Binder replacements against a bacterial helix-turn-helix protein

Target, a bacterial helix-turn-helix protein: MHNLSADERKALIAQIDEALASNTMSIGEAIKKIRTELYGMNQNDYAKFINVSDKTLRDVEKGNTDARLSIINKLLAPGSFQVSARVVKRVI

Starting minibinder: DDEEERESEEEAEEIADYMRELVREHLDVILNAREGSGAARELRRAQRKLAEALADFRALGEELFDEVLEAFMDFANAFVRLRRAIEAEERRRQ

Backbone model:
Amino acid sequence: MHNLSADERKALIAQIDEALASNTMSIGEAIKKIRTELYGMNQNDYAKFINVSDKTLRDVEKGNTDARLSIINKLLAPGSFQVSARVVKRVI
Amino acid sequence: DDEEERESEEEAEEIADYMRELVREHLDVILNAREGSGAARELRRAQRKLAEALADFRALGEELFDEVLEAFMDFANAFVRLRRAIEAEERRRQ
């Protein structure tokens, strides 16, 4: 997993980006995919590397929390993501 | 276009700042690691490579961000290997 080629890394990131944009993947699922497929880490290792608790990481990945935006961005940044907003489709 | 380019550079710089801070937060592990350990040598090499990539990114701009990400992933993996080695040593002493 963590031995991805540059092309495989870019493809994985693009896949996550597309899934987030189409709302077919939650932010928690994206974090889990970054952790497992990009980094090849279990939750304990990733949490220690990011400096968040195991509980926080578990809760965020499951979507069972009102985590601060700063925590969400910390967990996404290793995949080159940060939270943003986009306009909903305009009728005009 | 200048606005889109400026926004993109700011976002990449924010992620680079996060990486610098994370390295700083792990300085204790890096500085206190035994020098003869293979895992410690690997982490120090990865830290130096990441520092070089971050410096190049700041000087040369956003197009080098892929190099920063790759160096950061190498640093992350080396960090995990060192922590696992330390934990294994602690278990053997108990």

All structures and binding effects here are computed estimates that await experimental confirmation.

1. The binder's His26 rests against target Phe49 and hydrogen-bonds to its backbone. Is His26→Pro a predicted upgrade over the starting design? Result: No, a predicted downgrade, so the start remains the running best. Proline still touches Phe49 but cannot donate the hydrogen bond, and it probably strains the binder's first helix.

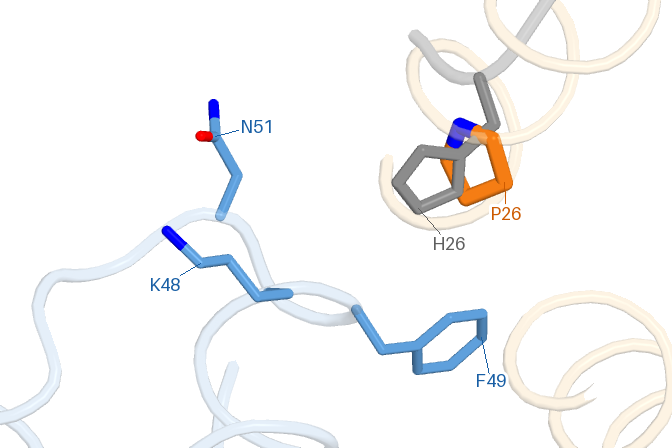
His26→Pro, with the old side chain gray, the new one orange, and target Lys48, Phe49 and Asn51 blue. In every panel, a dashed line is a polar contact in that particular model; the text counts only contacts that most of the models share.

2. Binder Phe65 grazes target Ser80, and binder Leu69 lies against target Arg9. Is Phe65→Tyr + Leu69→Asp a predicted gain, loss or neutral change? Result: A large predicted loss. Tyr65 hydrogen-bonds to Ser80 and Asp69 forms a salt bridge with Arg9, but contacts with target Leu38, Ile50 and Asn51 are lost. The polar links may not repay the lost packing.

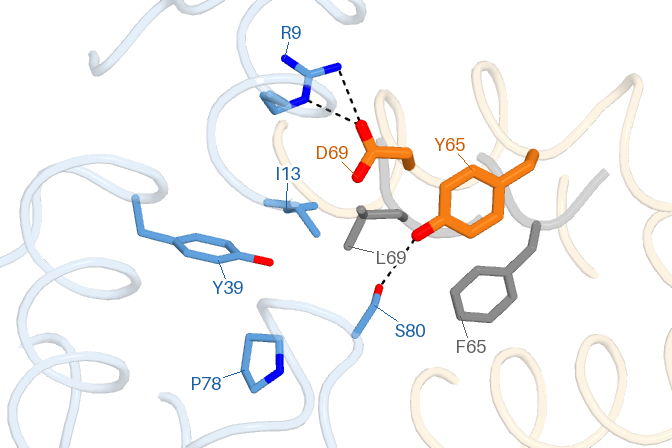
Phe65→Tyr + Leu69→Asp near target Arg9 and Ser80.

3. Binder Tyr18 contacts target Lys74, Ala77 and Pro78, hydrogen-bonding to the Lys74 backbone. Binder Leu22 meets target Phe49 and Ile50, and Leu69 meets target Arg9. Is Tyr18→Gln + Leu22→Asn + Leu69→Glu expected to bind less well than the running best? Result: Yes, far less well in the prediction. Glu69 pairs with Arg9, but Gln18 hardly reaches the target and Asn22 makes no lasting contact. Removing so much hydrophobic surface is the likely cost.

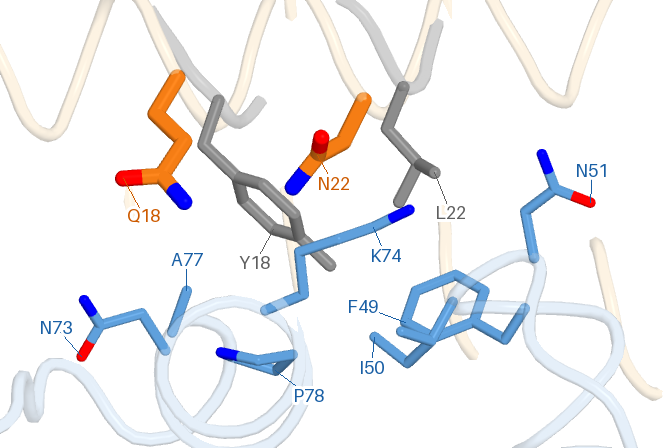
Tyr18→Gln + Leu22→Asn near target Phe49, Ile50, Lys74 and Ala77.

4. Binder Tyr18 lies along target Lys74, Ala77 and Pro78, and Leu69 along target Arg9. Does Tyr18→Phe + Leu69→Gln help or hurt predicted binding? Result: Neither, and the running best stands. Phe18 keeps the packing without the backbone hydrogen bond, suggesting that the hydroxyl is dispensable. Gln69 hydrogen-bonds to target Ser80.

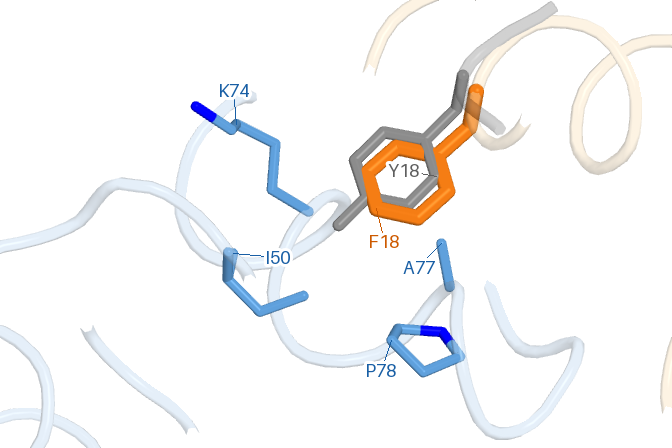
Tyr18→Phe near target Lys74, Ala77 and Pro78.

5. Suppose the binder takes Leu69→Asn alone, replacing the leucine beside target Arg9. Would that be a predicted upgrade? Result: No, a downgrade. Asn69 hydrogen-bonds to target Ser80 as glutamine does, so that bond seems insufficient. The shorter side chain may fill the space less well.

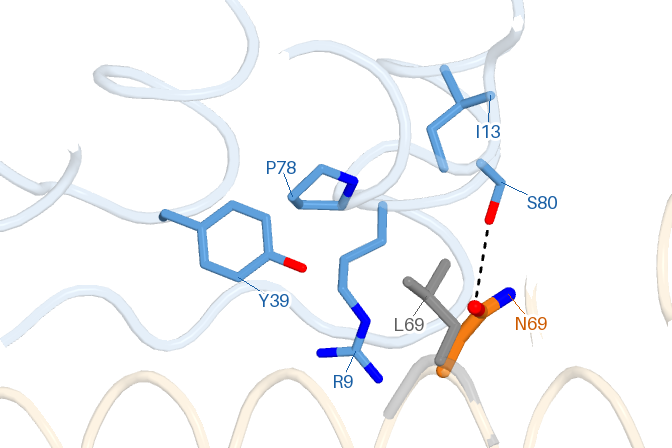
Leu69→Asn near target Arg9 and Ser80.

6. Binder Leu69 touches target Arg9, Phe72 touches target Phe49 and Pro78, and Ala76 touches target Tyr39 and Phe49. Is Leu69→His + Phe72→Trp + Ala76→Glu likely to harm binding? Result: Yes, it is predicted to be very harmful. No reliable bound arrangement emerges, so the new contacts are unknown. Extra bulk and charge plausibly clash with this hydrophobic patch.

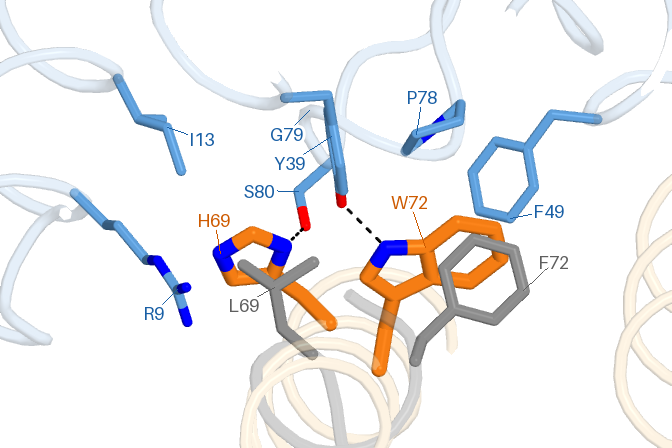
Leu69→His + Phe72→Trp near target Arg9, Phe49 and Pro78.

7. Binder Glu11 only brushes target Gln82. Is Glu11→Arg a predicted upgrade over the running best? Result: Yes, an upgrade, and it is carried forward. Arg11 settles against Gln82, probably helped by its longer reach.

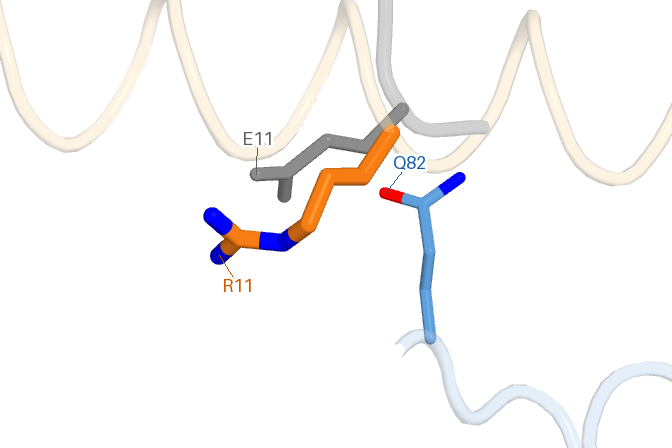
Glu11→Arg beside target Gln82.

8. Binder Leu69 leans on target Arg9. Should Leu69→Ala be labelled a gain, a loss or neutral for predicted binding? Result: A large loss. Ala69 scarcely reaches target Arg9 and Ser80, suggesting that a methyl group leaves this site underfilled.

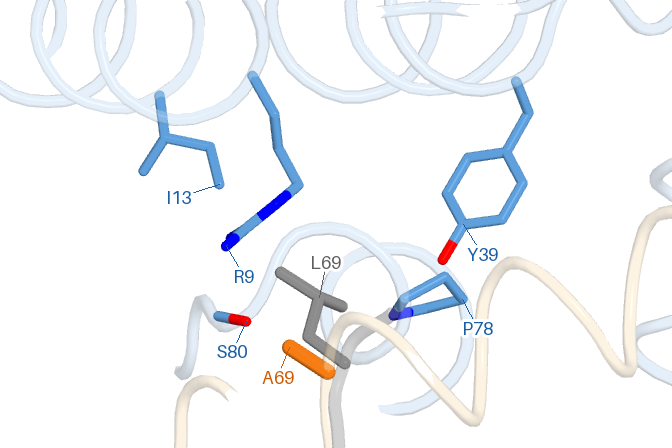
Leu69→Ala near target Arg9, Ile13 and Ser80.

9. Binder Phe72 sits against target Phe49 and Pro78. Is the Phe72→Met variant predicted to bind less well than the running best? Result: Yes, less well. Met72 keeps Phe49 but loses Pro78. A flexible chain probably spans them less effectively than a broad ring.

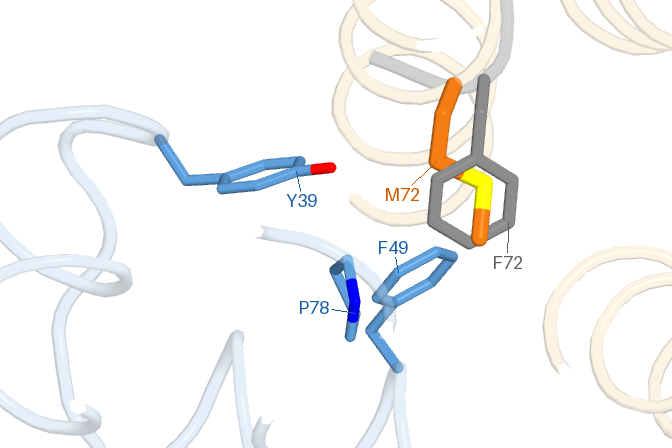
Phe72→Met near target Tyr39, Phe49 and Pro78.

10. Binder Tyr18 covers target Lys74, Ala77 and Pro78. Does Tyr18→Leu help or hurt modelled binding? Result: Neither, so tyrosine stays. Leu18 contacts target Asn73 and Ala77, while binder Ile15 gains packing and binder Glu25 forms a salt bridge with target Lys74. These adjustments may offset the missing ring.

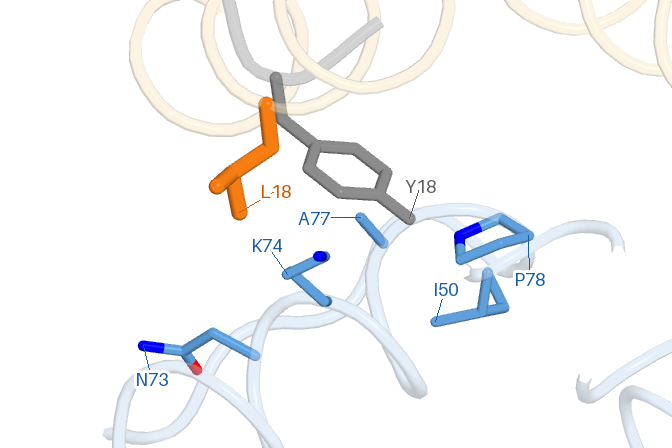
Tyr18→Leu near target Asn73, Lys74 and Ala77.

11. Binder Glu14 hydrogen-bonds to target Gln82, and Ala76 nestles against target Tyr39 and Phe49. Is Glu14→Lys + Ala76→Asp likely to be harmful? Result: Yes, predicted binding is far worse, and the binder cannot be placed with confidence. Burying a charge at binder position 76 is a plausible cause, as in round 6, but neither round isolates it.

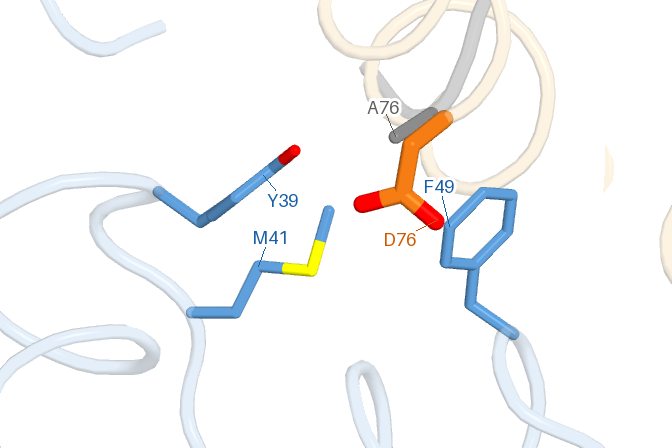
Ala76→Asp, laid onto the earlier design's pose, near target Tyr39, Met41 and Phe49.

12. Binder Leu69 contacts target Arg9, which binder Glu70 just skims, and binder Arg84 forms a salt bridge with target Asp45. Would swapping in Leu69→Tyr + Glu70→Asp + Arg84→Gln be an upgrade? Result: No, a large predicted downgrade. Tyr69 meets target Arg9 and Ile13 and hydrogen-bonds to the target's Pro78 backbone. Asp70 pairs with Arg9, but Gln84 hardly reaches Asp45. The lost salt bridge or tyrosine's bulk may outweigh the new contacts.

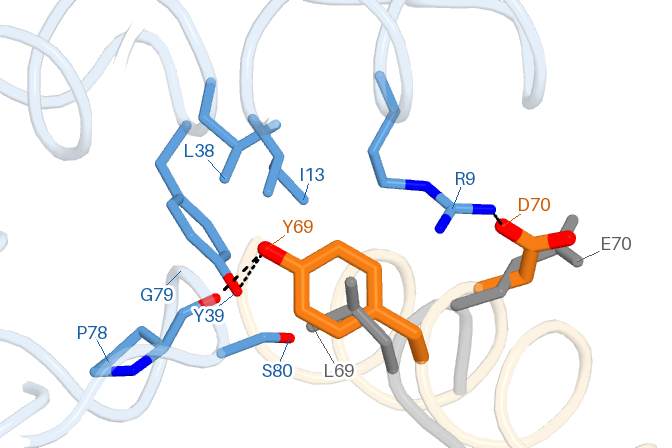
Leu69→Tyr + Glu70→Asp near target Arg9, Ile13 and Pro78.

13. Binder Ser8 and Val29 have no stable target contacts, while Met73 touches target Arg9, Leu38 and Tyr39. Is Ser8→Glu + Val29→Leu + Met73→Ile an upgrade over the running best? Result: Yes, a predicted upgrade, and all three replacements are kept. Ile73 retains Leu38 and Tyr39, and binder Phe72 now reaches Tyr39 too. Snugger packing could explain this, as could steadier helices, since Glu8 and Leu29 favor helix formation and still make no lasting target contact.

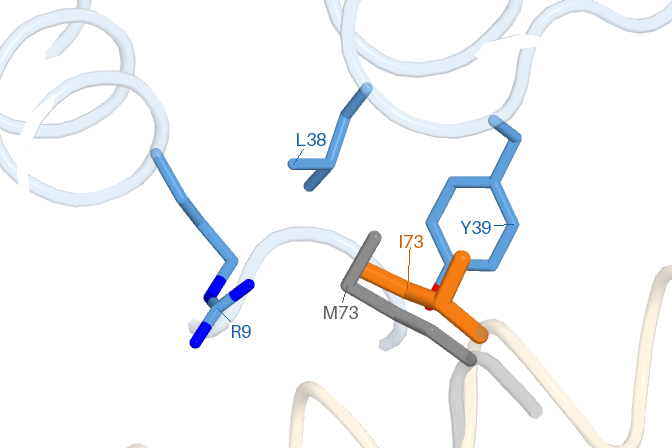
Met73→Ile near target Arg9, Leu38 and Tyr39.

14. Binder Glu14 hydrogen-bonds to target Gln82, and Ala76 faces target Tyr39 and Phe49. Is Glu14→Asn + Ala76→Val a gain, a loss or neutral? Result: A large computed loss. Asn14 loses its hydrogen bond. Val76 adds contact with target Met41, but hydrogen bonds to target Asn51 and Lys74 disappear. Valine may wedge the surfaces apart, though either replacement could be responsible.

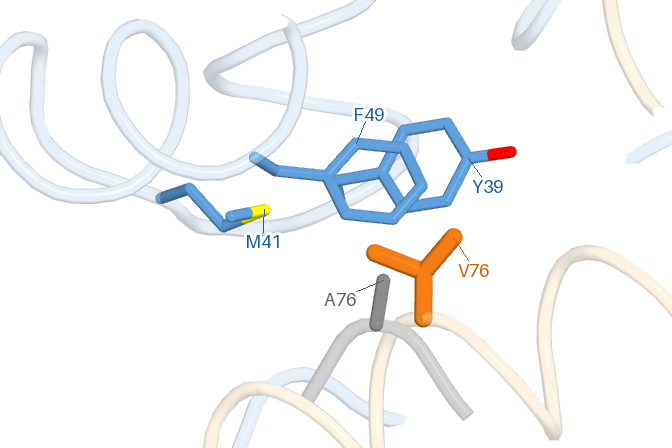
Ala76→Val near target Tyr39, Met41 and Phe49.

15. Binder Asn77 lightly touches target Tyr39 and Met41. Is the Asn77→His variant expected to bind less well than the running best? Result: No, it is predicted to bind about as well, and it is not kept. His77 hydrogen-bonds to the Tyr39 backbone while binder Phe72 loses its Tyr39 contact, perhaps an even trade.

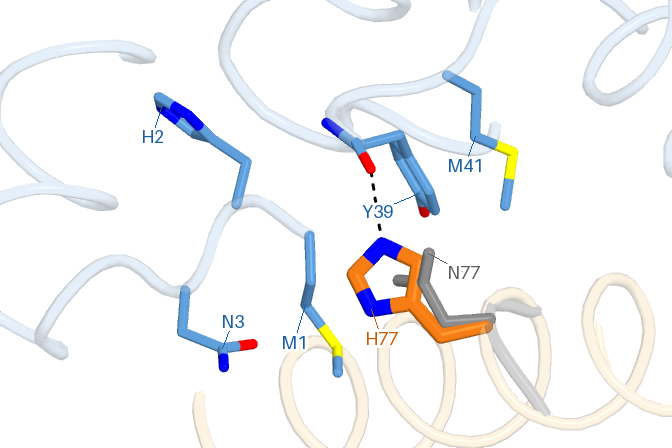
Asn77→His near target Tyr39 and Met41.

16. Binder Phe72 spans target Tyr39, Phe49 and Pro78. Does Phe72→Leu help or hurt predicted binding? Result: It hurts. Leu72 keeps only Pro78. As with methionine, being hydrophobic seems insufficient without the ring's breadth.

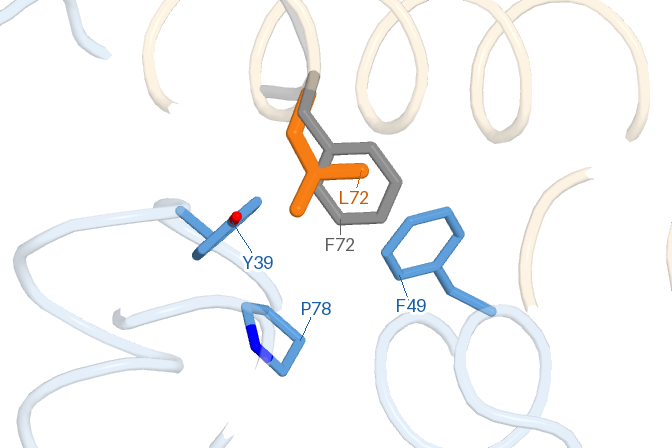
Phe72→Leu near target Tyr39, Phe49 and Pro78.

17. Binder Leu22 contacts target Phe49 and Ile50, while binder Leu64 has no consistent target contact. Would swapping in Leu22→Ile + Leu64→Gln be an upgrade? Result: Yes, a predicted upgrade, and both are kept. Ile22 meets target Phe49 and Lys74, and Gln64 stays out of the interface. Binder Ile15 gains target Ala77 and Phe81, while Tyr18 trades target Pro78 and its hydrogen bond for target Asn73. The first helix may sit better, though neither replacement is tested alone.

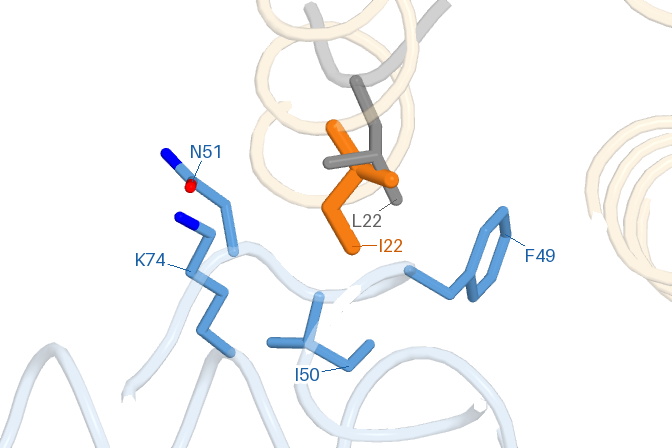
Leu22→Ile near target Phe49, Ile50 and Lys74.

The overall best design carries Ser8→Glu + Glu11→Arg + Leu22→Ile + Val29→Leu + Leu64→Gln + Met73→Ile. It is predicted to bind far better than the start, with a confidently modelled interface.

Final sequence: DDEEEREEEERAEEIADYMREIVREHLDLILNAREGSGAARELRRAQRKLAEALADFRALGEEQFDEVLEAFIDFANAFVRLRRAIEAEERRRQ

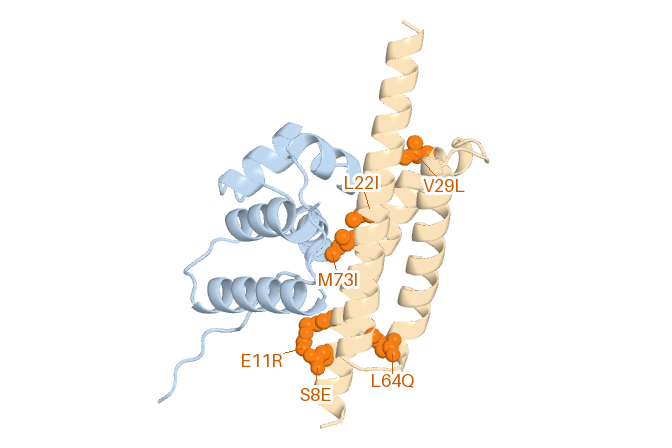
The final complex, with the target pale blue, the binder pale orange and side chains that differ from the start as orange spheres.

The predictions favor a hydrophobic binder face over target Tyr39, Phe49 and Pro78. On the binder's third helix, that means phenylalanine at 72, leucine at 69 and probably a small alanine at 76, supported by Ile73, Phe75, Phe79 and Val80. Glutamine is tolerated at 69, at least alongside Phe18. On the first helix, they favor hydrophobic side chains at 15, 18 and 22, with tyrosine, phenylalanine or leucine all serving at 18, and histidine over proline at 26.

At the rim, the favored design sets Arg11 and Glu14 against target Gln82. It also pairs Glu21 and Glu25 with target Lys74, Asp66 with target Arg9, and Arg83 and Arg84 with target Asp45. The predictions argue against shrinking binder positions 69 or 72 and, less certainly because those replacements come in groups, against acidic or aromatic residues at 69 and charge or bulk at 76. A new hydrogen bond or salt bridge seldom appears to repay lost packing.